The target is human alsin (ALS2), with the sequence: GYIASLHELATTERRFYSKLSDIKSQILRPLLSLENLGTTTTVQLLQEVASRFSKLCYLIGQHGASLSSFLHGVKEARSLVILKHSSLFLDSYTEYCTSITNFLVMGGFQLLAKPAIDFLNKNQELLQDLSEVNDENTQLMEILNTLFFLPIRRLHNYAKVLLKLATCFEVASPEYQKLQDSSSCYECLALHLGRK

The starting antibody Fv, numbered sequentially along each chain, is: VH: EVQLVESGAEVKKPGSSVKVSCKASGGTFHEYAISWVRQAPGQGPEWMGGINPDYGSAKYAPKFQGRVTITADDFAGTVYMELSSLRSEDTAMYYCARESYWGDYFDYWGKGTTVTVSS VL: QSVLTQPPSVSAAPGQKVTISCSGSSSNIGNKYVNWYQQLPGTAPKLLIYDNKRRPSGIPDRFSGSKSGTSATLGITGLQTGDEANYYCGTWDSSLSAGYVFGGGTKLTVL

Structure prediction before any mutation:
């Protein structure tokens, strides 16, 4: 029912936040601290990725904390952060996906200097674990792509959970309509960003 | 644009309390954690604590634990800092500052407001 | 106790260069990223350097940062009269239950 779907959203959001937080702290921040990372253009593009990733990670962390508070208190579905501030949330996803796409189009991780490539190779086991890639033969560049496009997968999950929440209300209710509309927005965005 | 605006200057007597507000505009209230930093005349800044408005929980520097309370009002888009049991040593400029998503540093600061404690 | 130590003042002529040191310990500078703030007279502090050496947008490259061991250094080249300000280092300190700390500040006088 409703509480079970909220618990699912809260649990999976906390896990997703933890994963993004680990990517930031164990991969992005150490990578950007290296003395020789690459050309000025490559570094600027990667810095934009890191900036947008960090904002997204923060908003997801806030959402997870808000859901935990909600489960311990009385809150209506329309007070959920994912519904109340949906444009902020969706814009942050769009900005991040644009930044990673721009970085990859310009050559991406392949254009990093040797110390950066060495760092990534040394951390390949961690990268594979975080990306949830099970095939041991998957190449580093494919692991990195899978890892940094995890947010698109999450958008699909938001759409699914929002539909589950909607089924807990009568079809004629304002709650049903708002949840269904929000689910459609997240699914539409996920499909749009996936084509890029 | 990012704008952080503190409430006006205050003069207080020892033993009283003061409540300073920081209004965030341009969406900053929901996007960022807000910290309070004070600076006594002729001294360096001193971090007091901060809050994530949507979390509703605050963190405090050990020196101020028990005397400072930081809260947020979602509808007003405003963060508050209340400092109790005021002493003359609390005379300072009080700033609200935005904490960066990337690391633990303050990338935007309000203009500050003066709290003067005198008898 | 003050955890980050800076010289109280430094001075140099326009066009010259100056360095400002910040000494800490293994509980802060030794294990944490160091940031620098500029405070012009009568104004709030402004972020100048983050993550030891990174410049925010709008900060010219004549401002630089570095870190070695438990010490950090802010470098300023091509000094201008507008650089006259107080400069503060800042970082987390794990010995203070994860509190943020600033140095006492260095007043830069140009000329």
């Amino acid at each position: 029912g409703y509480i079970a779907s909220l618990h699912e959203l809260a649990t999976t959001e906390r896990r997703f936040y933890s994963k993004l937080s680990d990517i930031k702290s164990q991969i992005l921040r150490p990578l950007l601290s290296l003395e020789n990372l690459g050309t000025t253009t490559t570094v600027q593009l990667l810095q934009e990725v890191a900036s947008r990733f960090s904002k997204l990670c923060y908003l997801i962390g806030q959402h997870g904390a808000s859901l935990s508070s909600f489960l311990h208190g009385v809150k209506e579905a329309r007070s959920l952060v994912i519904l109340k501030h949906s444009s902020l949330f969706l814009d942050s996803y769009t900005e991040y996906c644009t930044s990673i796409t721009n970085f990859l189009v310009m050559g991406g991780f392949q254009l990093l200097a040797k110390p950066a490539i060495d760092f990534l190779n040394k951390n390949q086991e961690l990268l594979q674990d975080l990306s949830e890639v099970n095939d041991e033969n998957t190449q580093l560049m494919e692991i990195l792509n899978t890892l940094f496009f995890l947010p698109i997968r999450r958008l699909h999950n938001y759409a699914k959970v929002l539909l589950k929440l909607a089924t807990c209300f009568e079809v004629a209710s304002p709650e049903y309509q708002k949840l269904q509309d929000s689910s459609s927005c997240y699914e539409c965005l996920a499909l749009h960003l996936g084509r890029k | 644009e990012v704008q952080l605006v503190e409430s006006g200057a205050e003069v207080k007597k020892p033993g009283s309390s003061v409540k300073v507000s920081c209004k965030a505009s341009g969406g900053t209230f929901h996007e960022y954690a807000i910290s309070w930093v004070r600076q006594a005349p002729g001294q360096g800044p001193e971090w007091m604590g901060g809050i994530n408005p949507d979390y509703g929980s605050a963190k405090y520097a050990p020196k101020f634990q028990g005397r400072v309370t930081i809260t947020a009002d979602d509808f007003a888009g405003t963060v508050y800092m209340e400092l109790s049991s005021l002493r003359s040593e609390d005379t300072a400029m009080y700033y609200c500052a935005r904490e960066s998503y990337w690391g633990d540093y303050f990338d935007y600061w309000g203009k500050g407001t003066t709290v003067t404690v005198s008898s | 106790q003050s955890v980050l130590t800076q010289p109280p003042s430094v001075s140099a002529a326009p066009g010259q260069k100056v360095t400002i040191s910040c000494s800490g310990s293994s509980s802060n500078i030794g294990n944490k990223y160091v940031n620098w703030y500029q405070q012009l007279p009568g104004t709030a502090p402004k972020l100048l350097i983050y993550d030891n050496k990174r410049r925010p947008s709008g900060i010219p490259d004549r401002f630089s940062g570095s870190k070695s061991g438990t010490s950090a250094t802010l470098g300023i080249t091509g000094l201008q009269t507008g650089d006259e300000a107080n400069y503060y280092c800042g970082t987390w300190d794990s010995s203070l239950s994860a509190g943020y700390v600033f140095g006492g500040g260095t007043k830069l006088t140009v000329l």

All structures and binding effects described here are predicted by computation rather than measured in a laboratory.

The first candidate carries VH A33I, and the predicted effect is negative. In CDR-H1, A33 hydrogen-bonds through its backbone to target Y58. Isoleucine has the same backbone, so its branched side chain may simply crowd this close approach, although the mutant gives no reliable pose to confirm it. The starting Fv remains the working design.

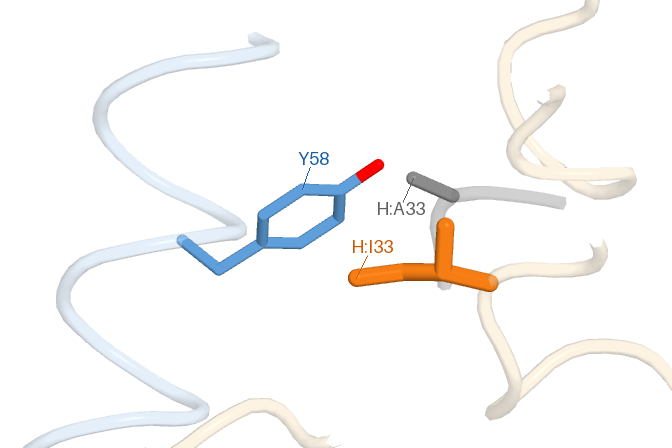
VH A33I beside target Y58, with the old side chain in gray, the new one in orange and target residues in blue. Each close-up shows one of several predicted models, with close polar atoms joined by dashes; a bond that most other predictions lack is treated as absent in the text.

VH Y101V, in CDR-H3, brings a large predicted loss. The tyrosine lies against target S54, K55 and Y58, while its backbone hydrogen-bonds to target K24. With valine, the Fv cannot be placed with confidence. A short side chain probably cannot cover the helical surface that the ring spans, and Y101 stays.

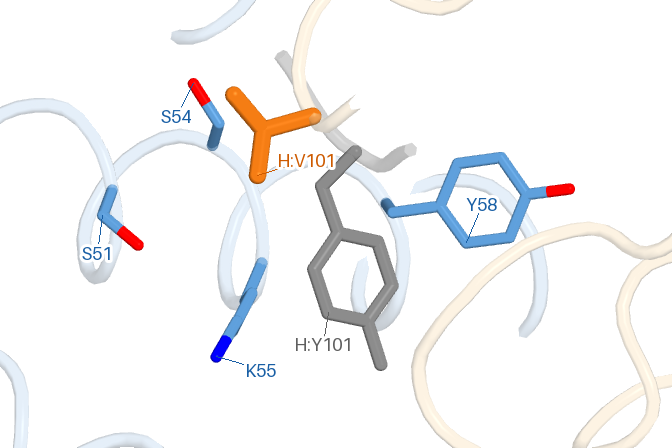
VH Y101V with target S51, S54, K55 and Y58.

A candidate combining VH H30R and VH D54I is predicted to bind more tightly. Position 30 stays peripheral: histidine grazes target L88, and arginine grazes target H85. In CDR-H2, D54 has no lasting contact, whereas I54 rests against target H85. Neighboring VH Y55 gains a hydrogen bond to the backbone of target L59 and a contact with target H63, while VL R54 loses its hydrogen bond to the backbone of target L32. Replacing an idle charge with nonpolar packing is a plausible benefit, but neither mutation is tested alone. Both enter the working design.

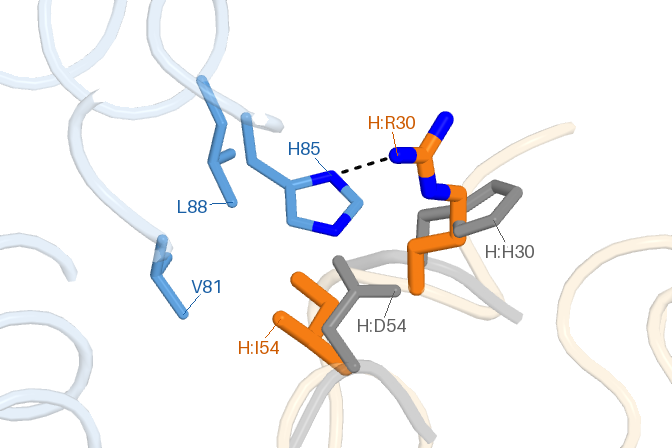
VH H30R and D54I near target V81, H85 and L88, with the previous binder overlaid on the new pose.

Pairing VH I54D with VH Y101G has a strongly negative predicted effect. Aspartate replaces the side chain touching target H85, and glycine removes the ring covering target S54, K55 and Y58. Glycine may also loosen CDR-H3. No dependable pose emerges, and the cost cannot be divided between the mutations. Neither is kept.

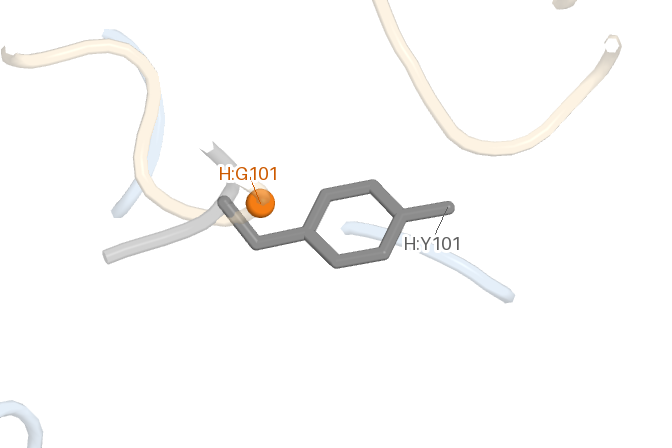
VH Y101G, with the previous binder overlaid on the new pose and no target residue near enough to draw.

With VL R54W, the Fv is predicted to bind much more weakly. This CDR-L2 arginine leans on target L32, and a rigid indole may not fit where a flexible, charged chain does. The mutant's placement is too uncertain to establish the cause. Arginine is retained.

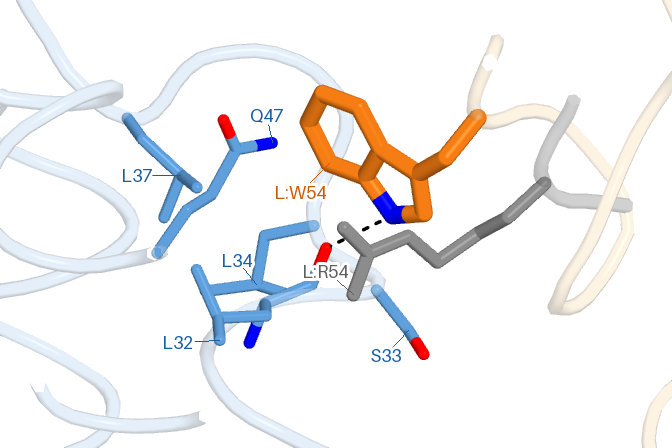
VL R54W with target L32, S33, L34, L37 and Q47.

VH R30Q together with VH I54D produces a large predicted loss. In the working design, R30 only brushes target H85, while I54 sits against it. The candidate has no trustworthy pose. Exchanging nonpolar packing for a carboxylate seems the likelier cause, but glutamine may contribute, and both mutations are discarded.

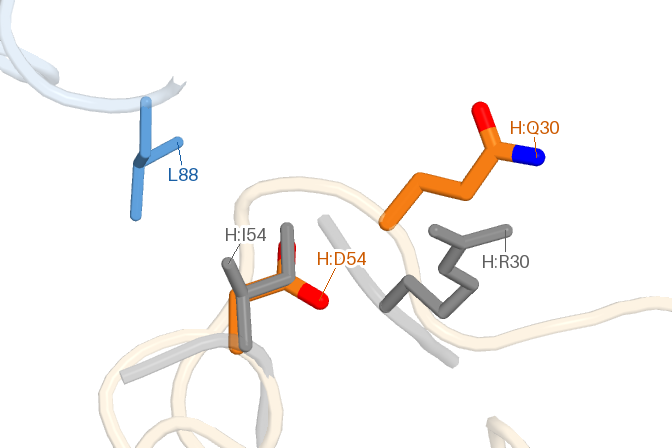
VH R30Q and I54D with target L88, the previous binder superimposed on the new pose.

The next candidate joins VH I54D to VL D51T and is predicted to bind far more weakly. It removes both the isoleucine beside target H85 and the aspartate that forms a salt bridge with target R29, a charge pairing that threonine cannot supply. Its binding geometry is unresolved, and either change could matter. The working design stands.

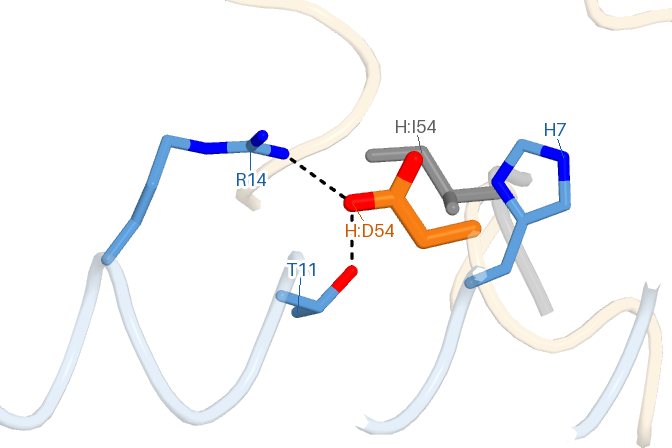
VH I54D with target H7, T11 and R14, the previous binder superimposed on the new pose.

VH Y55F gives a predicted gain. Tyrosine hydrogen-bonds to the backbone of target L59 and touches target Q62, H63, S66 and V81. Phenylalanine gives up that bond and the S66 contact, keeps the rest, and packs against target L59 and F89. In the framework, VH D74 picks up a salt bridge with target K84, and VH F75 meets target K84 and H85. Removing the hydroxyl apparently lets the ring settle among nonpolar side chains, a reminder that a hydrogen bond need not repay the cost of taking a polar group out of water. F55 is carried forward.

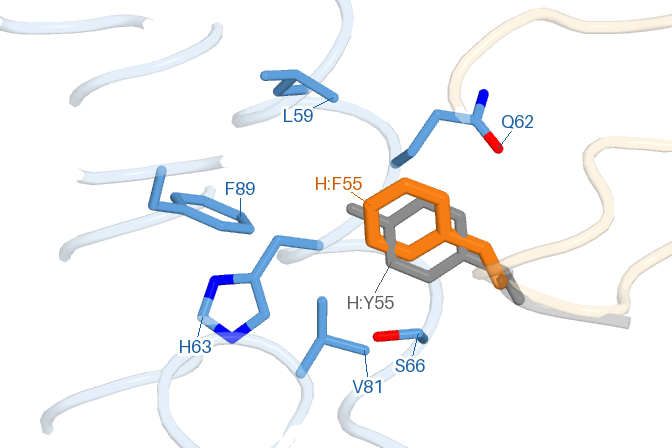
VH Y55F among target L59, Q62, H63, S66, V81 and F89.

For VH Y101E, the predicted effect is strongly negative. Glutamate hydrogen-bonds to target S51 and keeps a backbone bond to target S54, but the ring's packing on target S54, K55 and Y58 disappears, as does the backbone bond to target K24. Adjacent VH W102 also loses its hold on target K24 and L28. New contacts elsewhere evidently fail to compensate, suggesting that the ring helps seat the whole loop tip. Tyrosine stays.

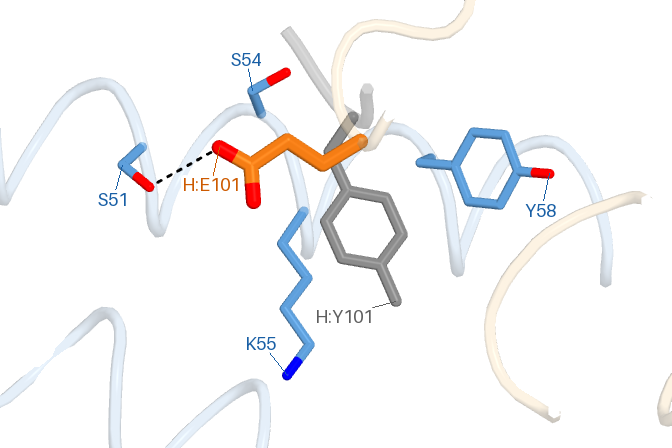
VH Y101E with target S51, S54, K55 and Y58.

VH N52W results in a predicted loss. Asparagine both touches and hydrogen-bonds to target Y58. Tryptophan lacks that bond but spreads across target Y58, L59 and Q62. Other contacts shift: VH I54 trades target V81 for L88, and VH F55 leaves target F89. The bulky indole may displace its CDR-H2 neighbors, and it is not adopted.

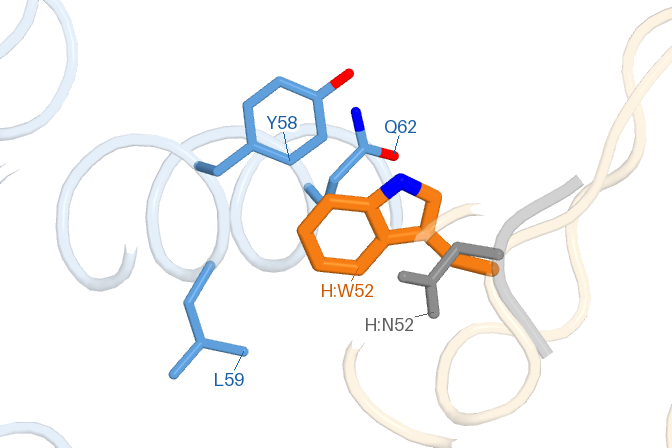
VH N52W with target Y58, L59 and Q62.

At the same position, VH N52I yields a predicted gain. Isoleucine also forgoes the hydrogen bond, packing against target Y58 and Q62, and VH F55 loses touch with target L59 and F89. This time, however, VH I54 reaches target L88 without surrendering V81. A medium-sized nonpolar side chain thus seems to add packing while leaving I54 well seated. I52 joins the working design.

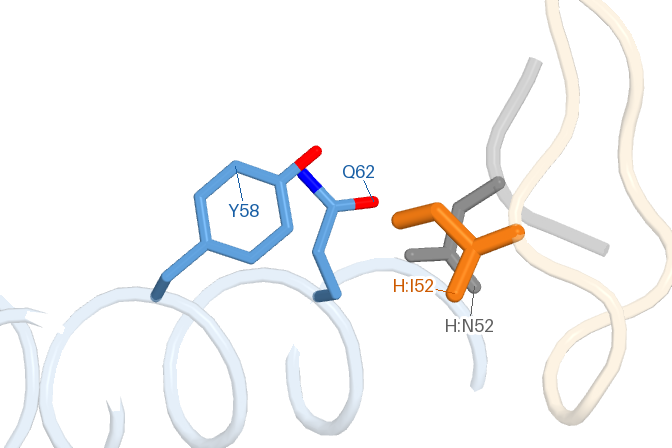
VH N52I beside target Y58 and Q62.

The VH I54S candidate is predicted to bind much more weakly. Isoleucine spans target V81, H85 and L88, whereas serine makes no persistent contact. Salt bridges from VH E31 to target K55 and from VH D74 to target K84 also vanish. As a single mutation, this is the clearest evidence that position 54 matters, probably because its nonpolar bulk steadies the surrounding interface. I54 is retained.

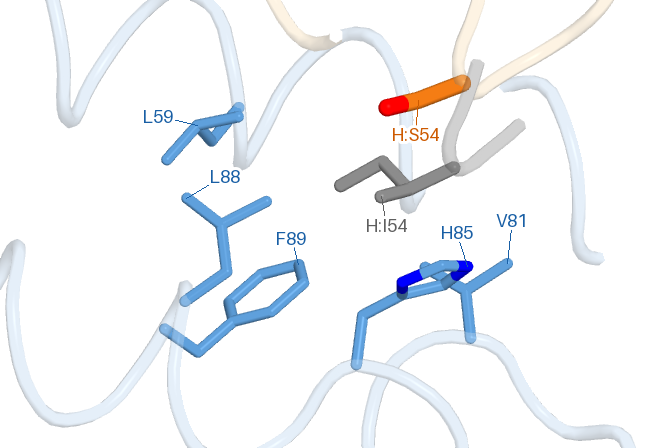
VH I54S with target L59, V81, H85, L88 and F89.

Combining VH F55R and VH Y101V causes a large predicted loss. A charged chain replaces the ring against target Q62, H63 and V81, and valine replaces the ring against target S54, K55 and Y58. No convincing pose results. Since Y101V was very costly alone in the starting Fv, this candidate says little about arginine. Neither mutation is kept.

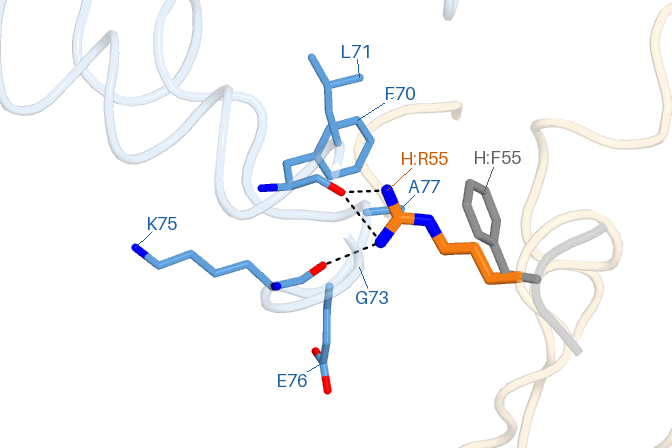
VH F55R with target F70, L71, G73, K75, E76 and A77, the previous binder overlaid on the new pose.

VH Y101W leaves predicted binding essentially unchanged. Like tyrosine, tryptophan covers target S54, K55 and Y58 and hydrogen-bonds through its backbone to target K24. VH W102 gains a backbone bond to target R29, while VH R30 loses a hydrogen bond to target H85. An aromatic face appears to matter more here than the particular ring. With no clear advantage to the exchange, Y101 stays.

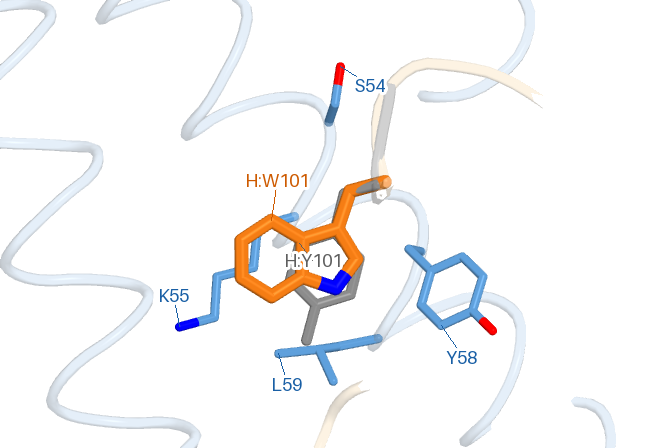
VH Y101W with target S54, K55, Y58 and L59.

The best design overall carries VH H30R, N52I, D54I and Y55F, with VL unchanged. It shows a large predicted gain over the start and a confidently modelled interface.

Its sequence is: VH: EVQLVESGAEVKKPGSSVKVSCKASGGTFREYAISWVRQAPGQGPEWMGGIIPIFGSAKYAPKFQGRVTITADDFAGTVYMELSSLRSEDTAMYYCARESYWGDYFDYWGKGTTVTVSS VL: QSVLTQPPSVSAAPGQKVTISCSGSSSNIGNKYVNWYQQLPGTAPKLLIYDNKRRPSGIPDRFSGSKSGTSATLGITGLQTGDEANYYCGTWDSSLSAGYVFGGGTKLTVL

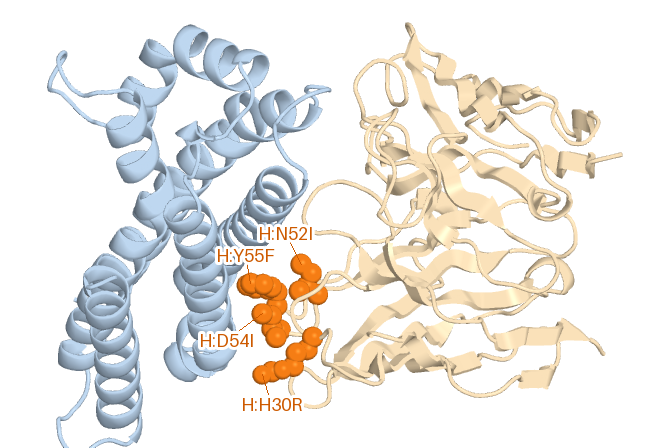
The final complex, with alsin in pale blue, the Fv in pale orange and side chains that differ from the start as orange spheres.

Against this helical surface of alsin, the predictions favor a nonpolar CDR-H2 and an aromatic CDR-H3. In VH, that means a medium-sized aliphatic residue at 52 against target Y58 and Q62, another at 54 against target V81, H85 and L88, and a ring without a hydroxyl at 55 against target Q62, H63 and V81. Tyrosine or tryptophan suits VH 101, while VH W102, never varied, covers target K24, L28, R29, L32 and A50.

Around this core, the models pair VH E31, VH D74 and VL D51 with target K55, K84 and R29, respectively, with further contacts from VH R30, VH F75 and VL Y33, though none is tested in isolation. The predictions favor keeping VH 33 small, and they disfavor tryptophan at VH 52 or VL 54, small polar or acidic residues at VH 54, and loss of the aromatic ring at VH 101.